# Substitutions in a minibinder against a DsrE family peroxiredoxin

The starting design is a 70-residue minibinder that lays its first strand alongside an edge strand of its target, a DsrE family peroxiredoxin from the TACK group, and rests a helix against the neighbouring surface. All structures and binding effects described here are computed predictions, and none has been measured.

Target sequence: MADKIAFLATMPPADTPRISTMLGYALAALSMGFDVLIFWTLDGAHVVKKKVFEKLDKEIQSRFKQIMEMGGKMWLCSSAAATFNIKEDEVVEGVKIMGIASFYEYAADSKITLSW

Starting design: DEDFDALFVLNDKGKGERRYFILIYDKDKKSVSVVDEDGNVFVEKSYKNEDDFEDALIKLFIDFLRLVFS

Binder Leu7, Val9 and Asn11 form backbone hydrogen bonds with target Ser115, Thr113 and Lys111. On the binder's helix, Leu57, Ile58, Phe61, Ile62, Leu65 and Phe69 cover a largely nonpolar patch that includes target Tyr25, Met32, Phe34 and Leu114. Binder Glu54 forms a salt bridge with target Arg63 and also lies near the like charge of target Glu59.

Each mutant is built on and compared with the reference, the best design up to that point. Substitutions always refer to the binder.

## 1. F61Y

Once F61Y is made, the binder is predicted to grip the target far more loosely than the reference does. Phe61, on the helix, lies against target Tyr25 and Leu114, whereas the tyrosine mutant cannot be placed on the target with confidence. Burying a hydroxyl in this nonpolar site probably costs both room and hydration.

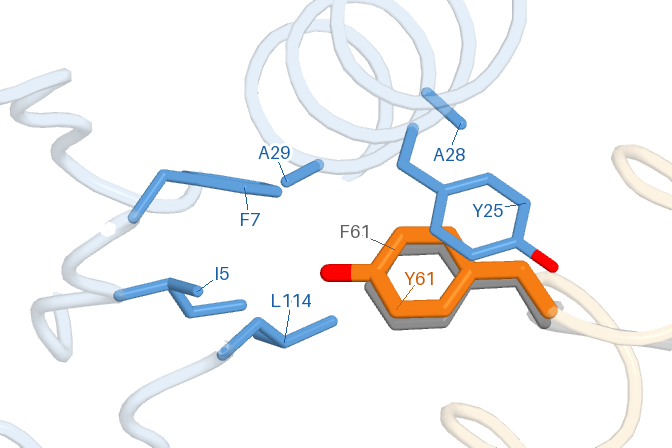
F61Y near target Tyr25, Ala28, Ala29 and Leu114, with the old side chain gray, the new one orange and target residues blue. The close-ups each come from a single predicted structure, whose polar contacts are dashed; the text follows the consensus of the predictions, so the two can differ.

## 2. V9T

V9T has no clear effect on predicted binding and is not kept. Threonine preserves the backbone hydrogen bond to target Thr113, and binder Asn11 gains one to the backbone of target Ser110. Both side chains are beta-branched and suit a strand, which may explain the tolerance.

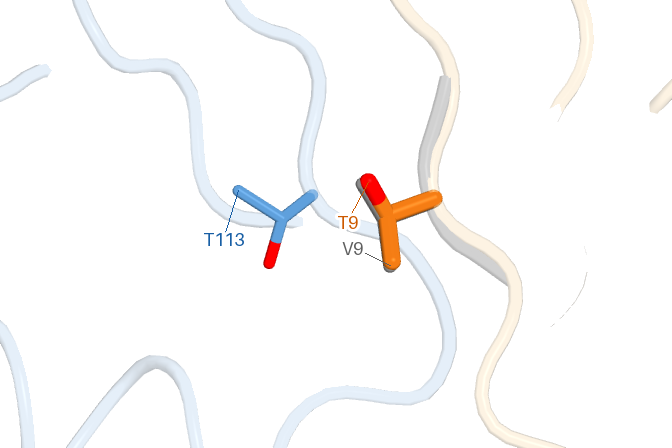
V9T beside target Thr113.

## 3. E54Q

The E54Q mutant's predicted engagement with the target fades. Glutamine is about the size of glutamate but neutral, so the salt bridge goes, leaving only glancing contact with target Ser20, Thr21 and Arg63. The attraction to Arg63 seems to be worth more than relief from the nearby target Glu59.

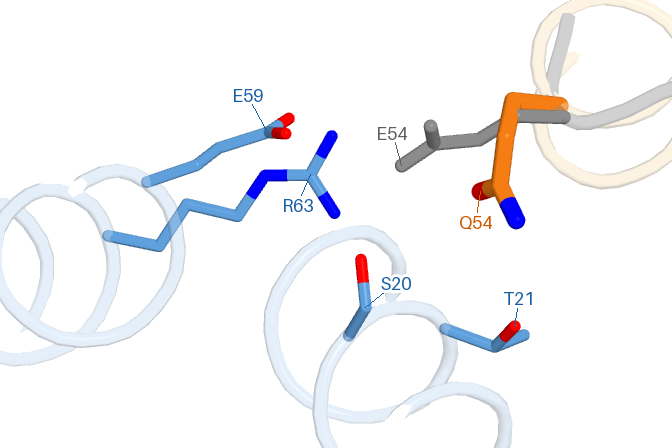
E54Q among target Ser20, Thr21, Glu59 and Arg63.

## 4. F4I

In the models, F4I looks like neither a better nor a worse binder than the reference. Phe4, early in the first strand, only grazes target Arg18, while isoleucine settles against target Thr21. The new contact brings no evident gain, and Phe4 stays.

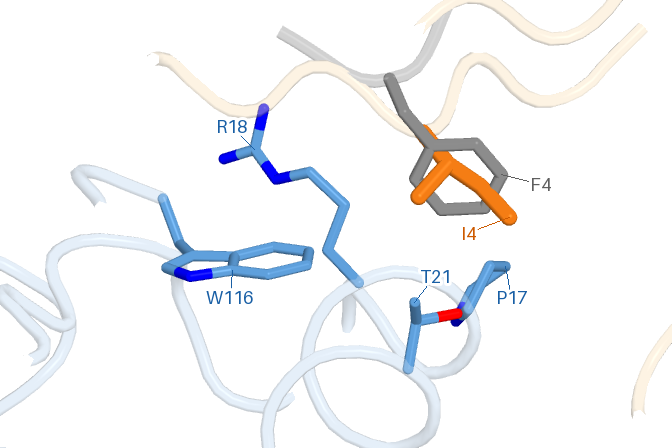
F4I near target Pro17, Arg18, Thr21 and Trp116.

## 5. E54F

With E54F in place, the binder is expected to hold the target more loosely than the reference does. The ring leans on target Arg63, but this apparently cannot replace the salt bridge that glutamate makes.

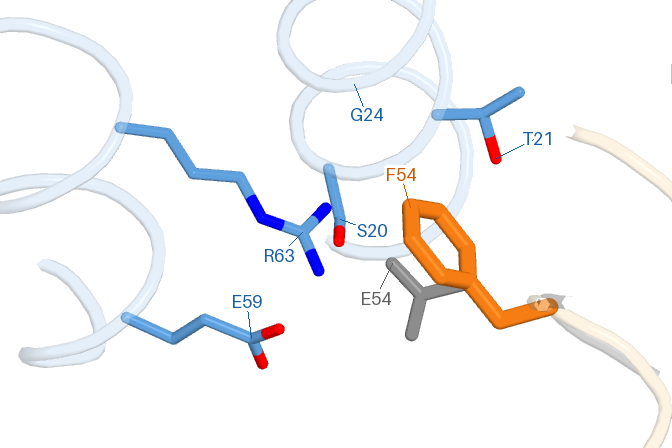
E54F with target Ser20, Thr21, Gly24, Glu59 and Arg63.

## 6. I58E

I58E weakens predicted binding. Ile58 fits against the target helix at Gly24 and Tyr25, where glycine's lack of a side chain lets a nonpolar group come close. Glutamate merely brushes target Tyr25 and Ala28, and probably suffers from having no charged partner. Binder Phe4 gains contact with target Thr21, which does not compensate.

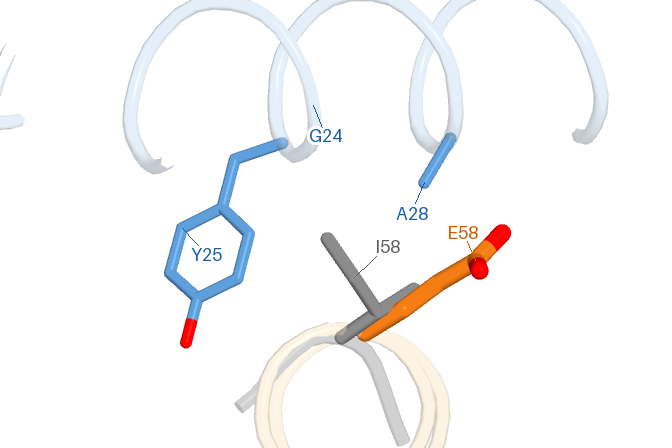
I58E facing target Gly24, Tyr25 and Ala28.

## 7. F8I

The F8I mutant's modelled engagement with the target remains steady. Isoleucine sits against target Leu114 as phenylalanine does, so this strand position does not appear to need an aromatic ring. The reference keeps Phe8.

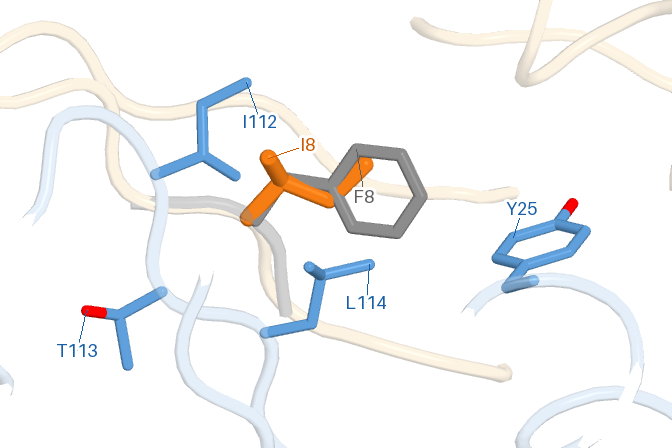
F8I near target Tyr25, Ile112, Thr113 and Leu114.

## 8. F69M

F69M is predicted to be about as good a binder as the reference and is not adopted. Phe69, at the end of the helix, touches target Asp3, Phe34, Lys111 and Ile112. Methionine retains only Phe34, while binder Phe4 picks up target Thr21. The ring's wider reach may add little at this edge of the interface.

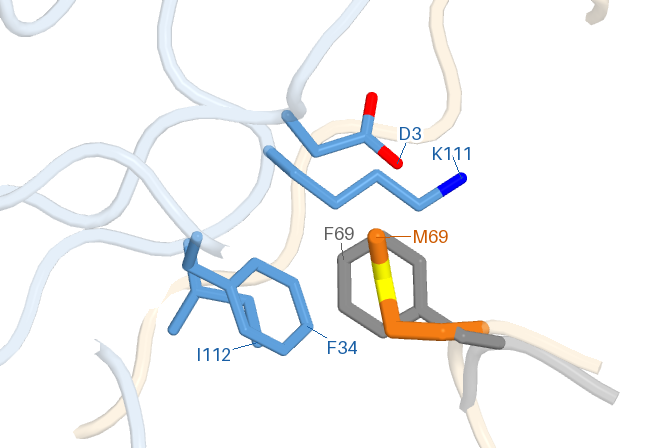
F69M among target Asp3, Phe34, Lys111 and Ile112.

## 9. E54I

Once E54I is made, the predicted grip is far looser than that of the reference, and no reliable bound arrangement emerges. Isoleucine cannot pair with target Arg63, and its branched, nonpolar shape is probably ill suited to these polar surroundings. There are no dependable contacts to show why the loss is so large.

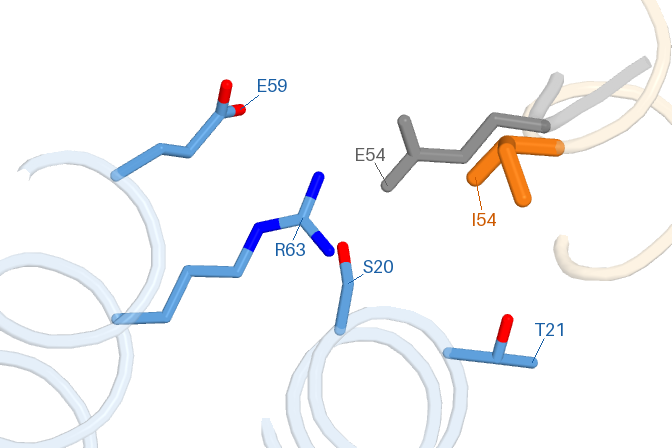
E54I near target Ser20, Thr21, Glu59 and Arg63.

## 10. L7E/G14K

L7E/G14K improves predicted binding, and this mutant becomes the reference. Glu7 keeps the backbone hydrogen bond to target Ser115, and loop position 14 has no lasting target contact as either glycine or lysine. Binder Asn11 gains hydrogen bonds to the backbone of target Ala107 and Ser110. The benefit may be indirect, and it cannot be assigned to either substitution alone.

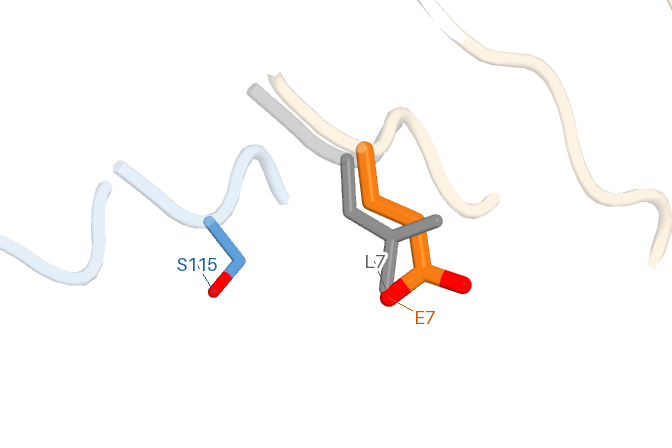
The L7E substitution beside target Ser115.

## 11. E7R

The E7R mutant's computed engagement with the target holds steady, so Glu7 stays. The backbone hydrogen bond to target Ser115 survives the charge reversal. This suggests that position 7 contributes mainly through its backbone and that the preceding gain does not depend on a negative charge here.

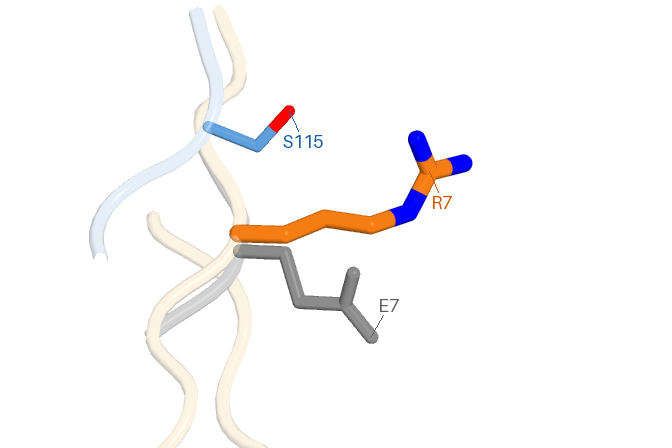
E7R beside target Ser115.

## 12. F8Y

In the prediction, F8Y looks like a far worse binder than the reference. Tyrosine keeps the contact with target Leu114 and adds a hydrogen bond to target Tyr25. Binder Glu54 also gains contact with target Ser20 and Thr21, and binder Ile62 with target Ala28. These additions do not explain the loss. As at position 61, a hydroxyl may crowd a nonpolar site or cost more to bury than it repays.

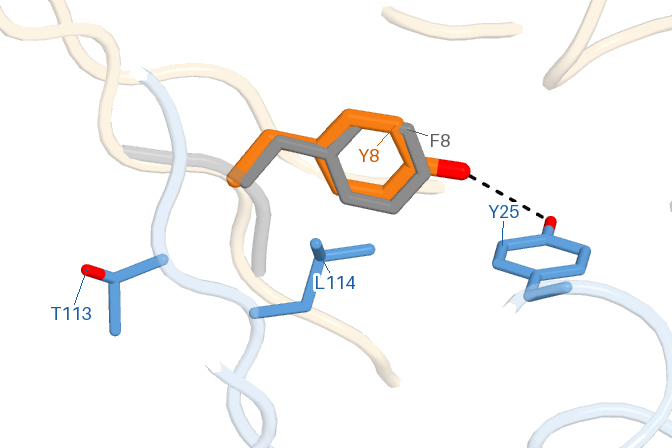
F8Y near target Tyr25, Thr113 and Leu114.

## 13. V9L/E54R

Once V9L/E54R is made, the binder is expected to grip more loosely than the reference does. Leu9 keeps the backbone hydrogen bond to target Thr113. In the reference, Glu54 hydrogen bonds to target Ser20 and pairs with target Arg63, and arginine trades both for a salt bridge with target Glu59. Binder Asn11 also loses its bond to target Ala107. Losing the Arg63 pairing fits the other results at position 54, but V9L may share the blame.

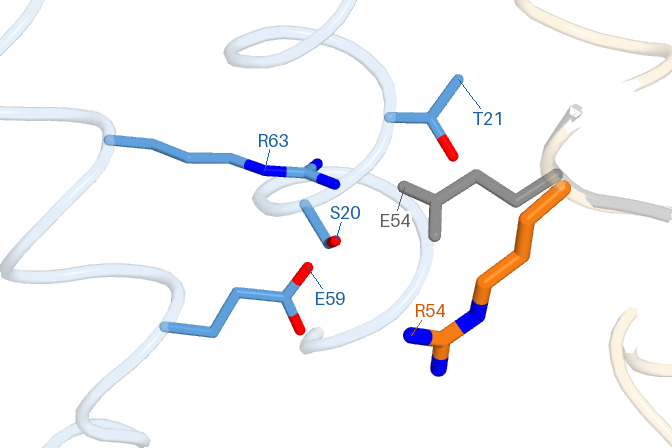
The E54R substitution among target Ser20, Thr21, Glu59 and Arg63.

## 14. R66S

R66S leaves predicted binding essentially unchanged and is not carried forward. Arginine and serine alike only skim target Met32, so this helix position seems peripheral. Binder Leu10 gains contact with target Ile112, to no clear benefit.

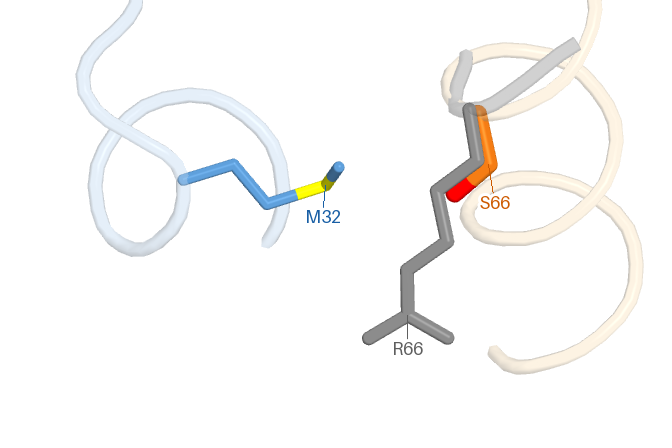
R66S near target Met32.

## 15. F8I

On the L7E/G14K background, the F8I mutant's predicted engagement intensifies, and it becomes the reference. Position 8 still rests against target Leu114. Binder Leu10, Asn11 and Glu54 gain contact with target Ile112, Lys111 and Ser20, respectively. Meanwhile, Asn11 loses its bond to target Ala107, and binder Phe64 leaves target Ile112.

A smaller, strand-favoring side chain may let the interface settle differently. The same substitution is neutral in mutant 7, so its value appears to depend on the surrounding sequence.

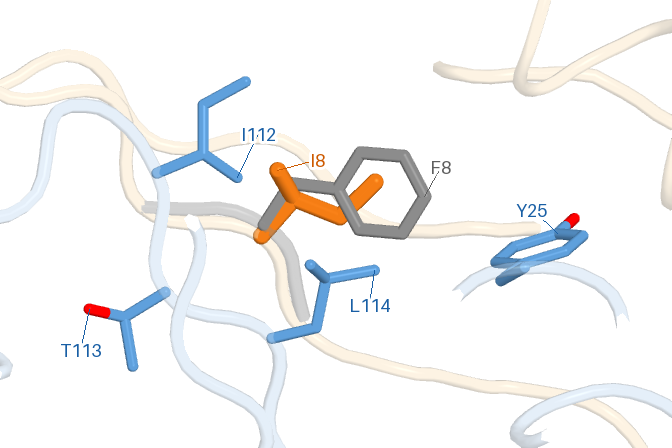
F8I with target Tyr25, Ile112, Thr113 and Leu114.

## 16. D5L

In the models, D5L looks like a far better binder than the reference, and it is kept. Asp5, on the first strand, has a backbone-mediated hydrogen bond with target Arg18, whereas leucine lies against that residue. Binder Phe4 gives up its contacts with target Pro17, Arg18 and Thr21. Arginine's long aliphatic stem can support nonpolar packing, and leucine suits a strand better than aspartate does. Either effect could contribute to the gain.

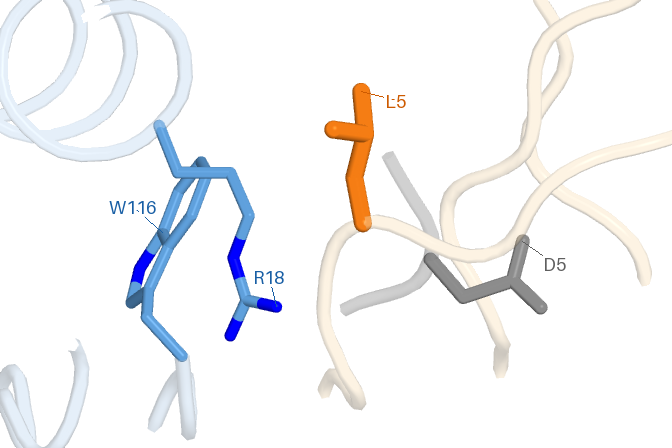
D5L near target Arg18 and Trp116.

## The final design

The best design overall carries D5L/L7E/F8I/G14K. It is predicted to bind far better than the starting design, and its interface is modelled with confidence.

Final sequence: DEDFLAEIVLNDKKKGERRYFILIYDKDKKSVSVVDEDGNVFVEKSYKNEDDFEDALIKLFIDFLRLVFS

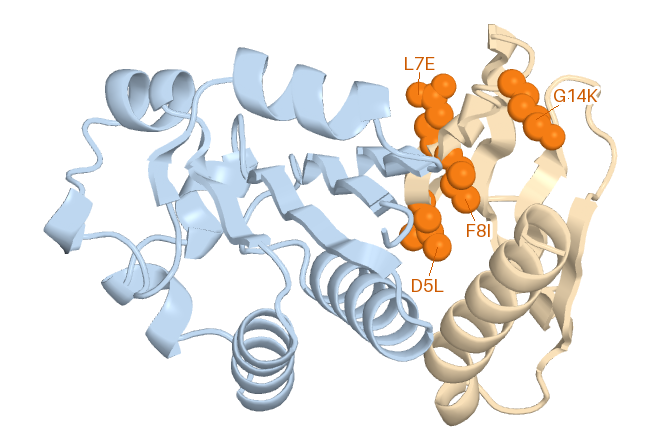
The whole final complex, with the target pale blue, the binder pale orange and side chains that differ from the start as orange spheres.

## What the target wants

The predictions favor a binder strand that pairs with target Lys111, Thr113 and Ser115 through positions 11, 9 and 7. Position 7 accepts either charge, and position 9 accepts valine or threonine. Nonpolar side chains suit the rest of this strand's contacts, notably leucine at 5 against target Arg18 and isoleucine at 8 against target Leu114. In the final model, binder Asn11 also bonds to target Ser110 and binder Lys13 pairs with target Asp109, though neither binder position is varied.

On the helix, the predictions favor a nonpolar face, with Ile58 over target Gly24 and Tyr25 and Phe61 against target Tyr25 and Leu114. The untested Leu57, Ile62 and Leu65 complete that face. Position 54 does best as glutamate, paired with target Arg63. Positions 4, 66 and 69 tolerate the substitutions tried.

The predictions argue against tyrosine at 8 or 61, glutamate at 58, and giving up the negative charge at 54.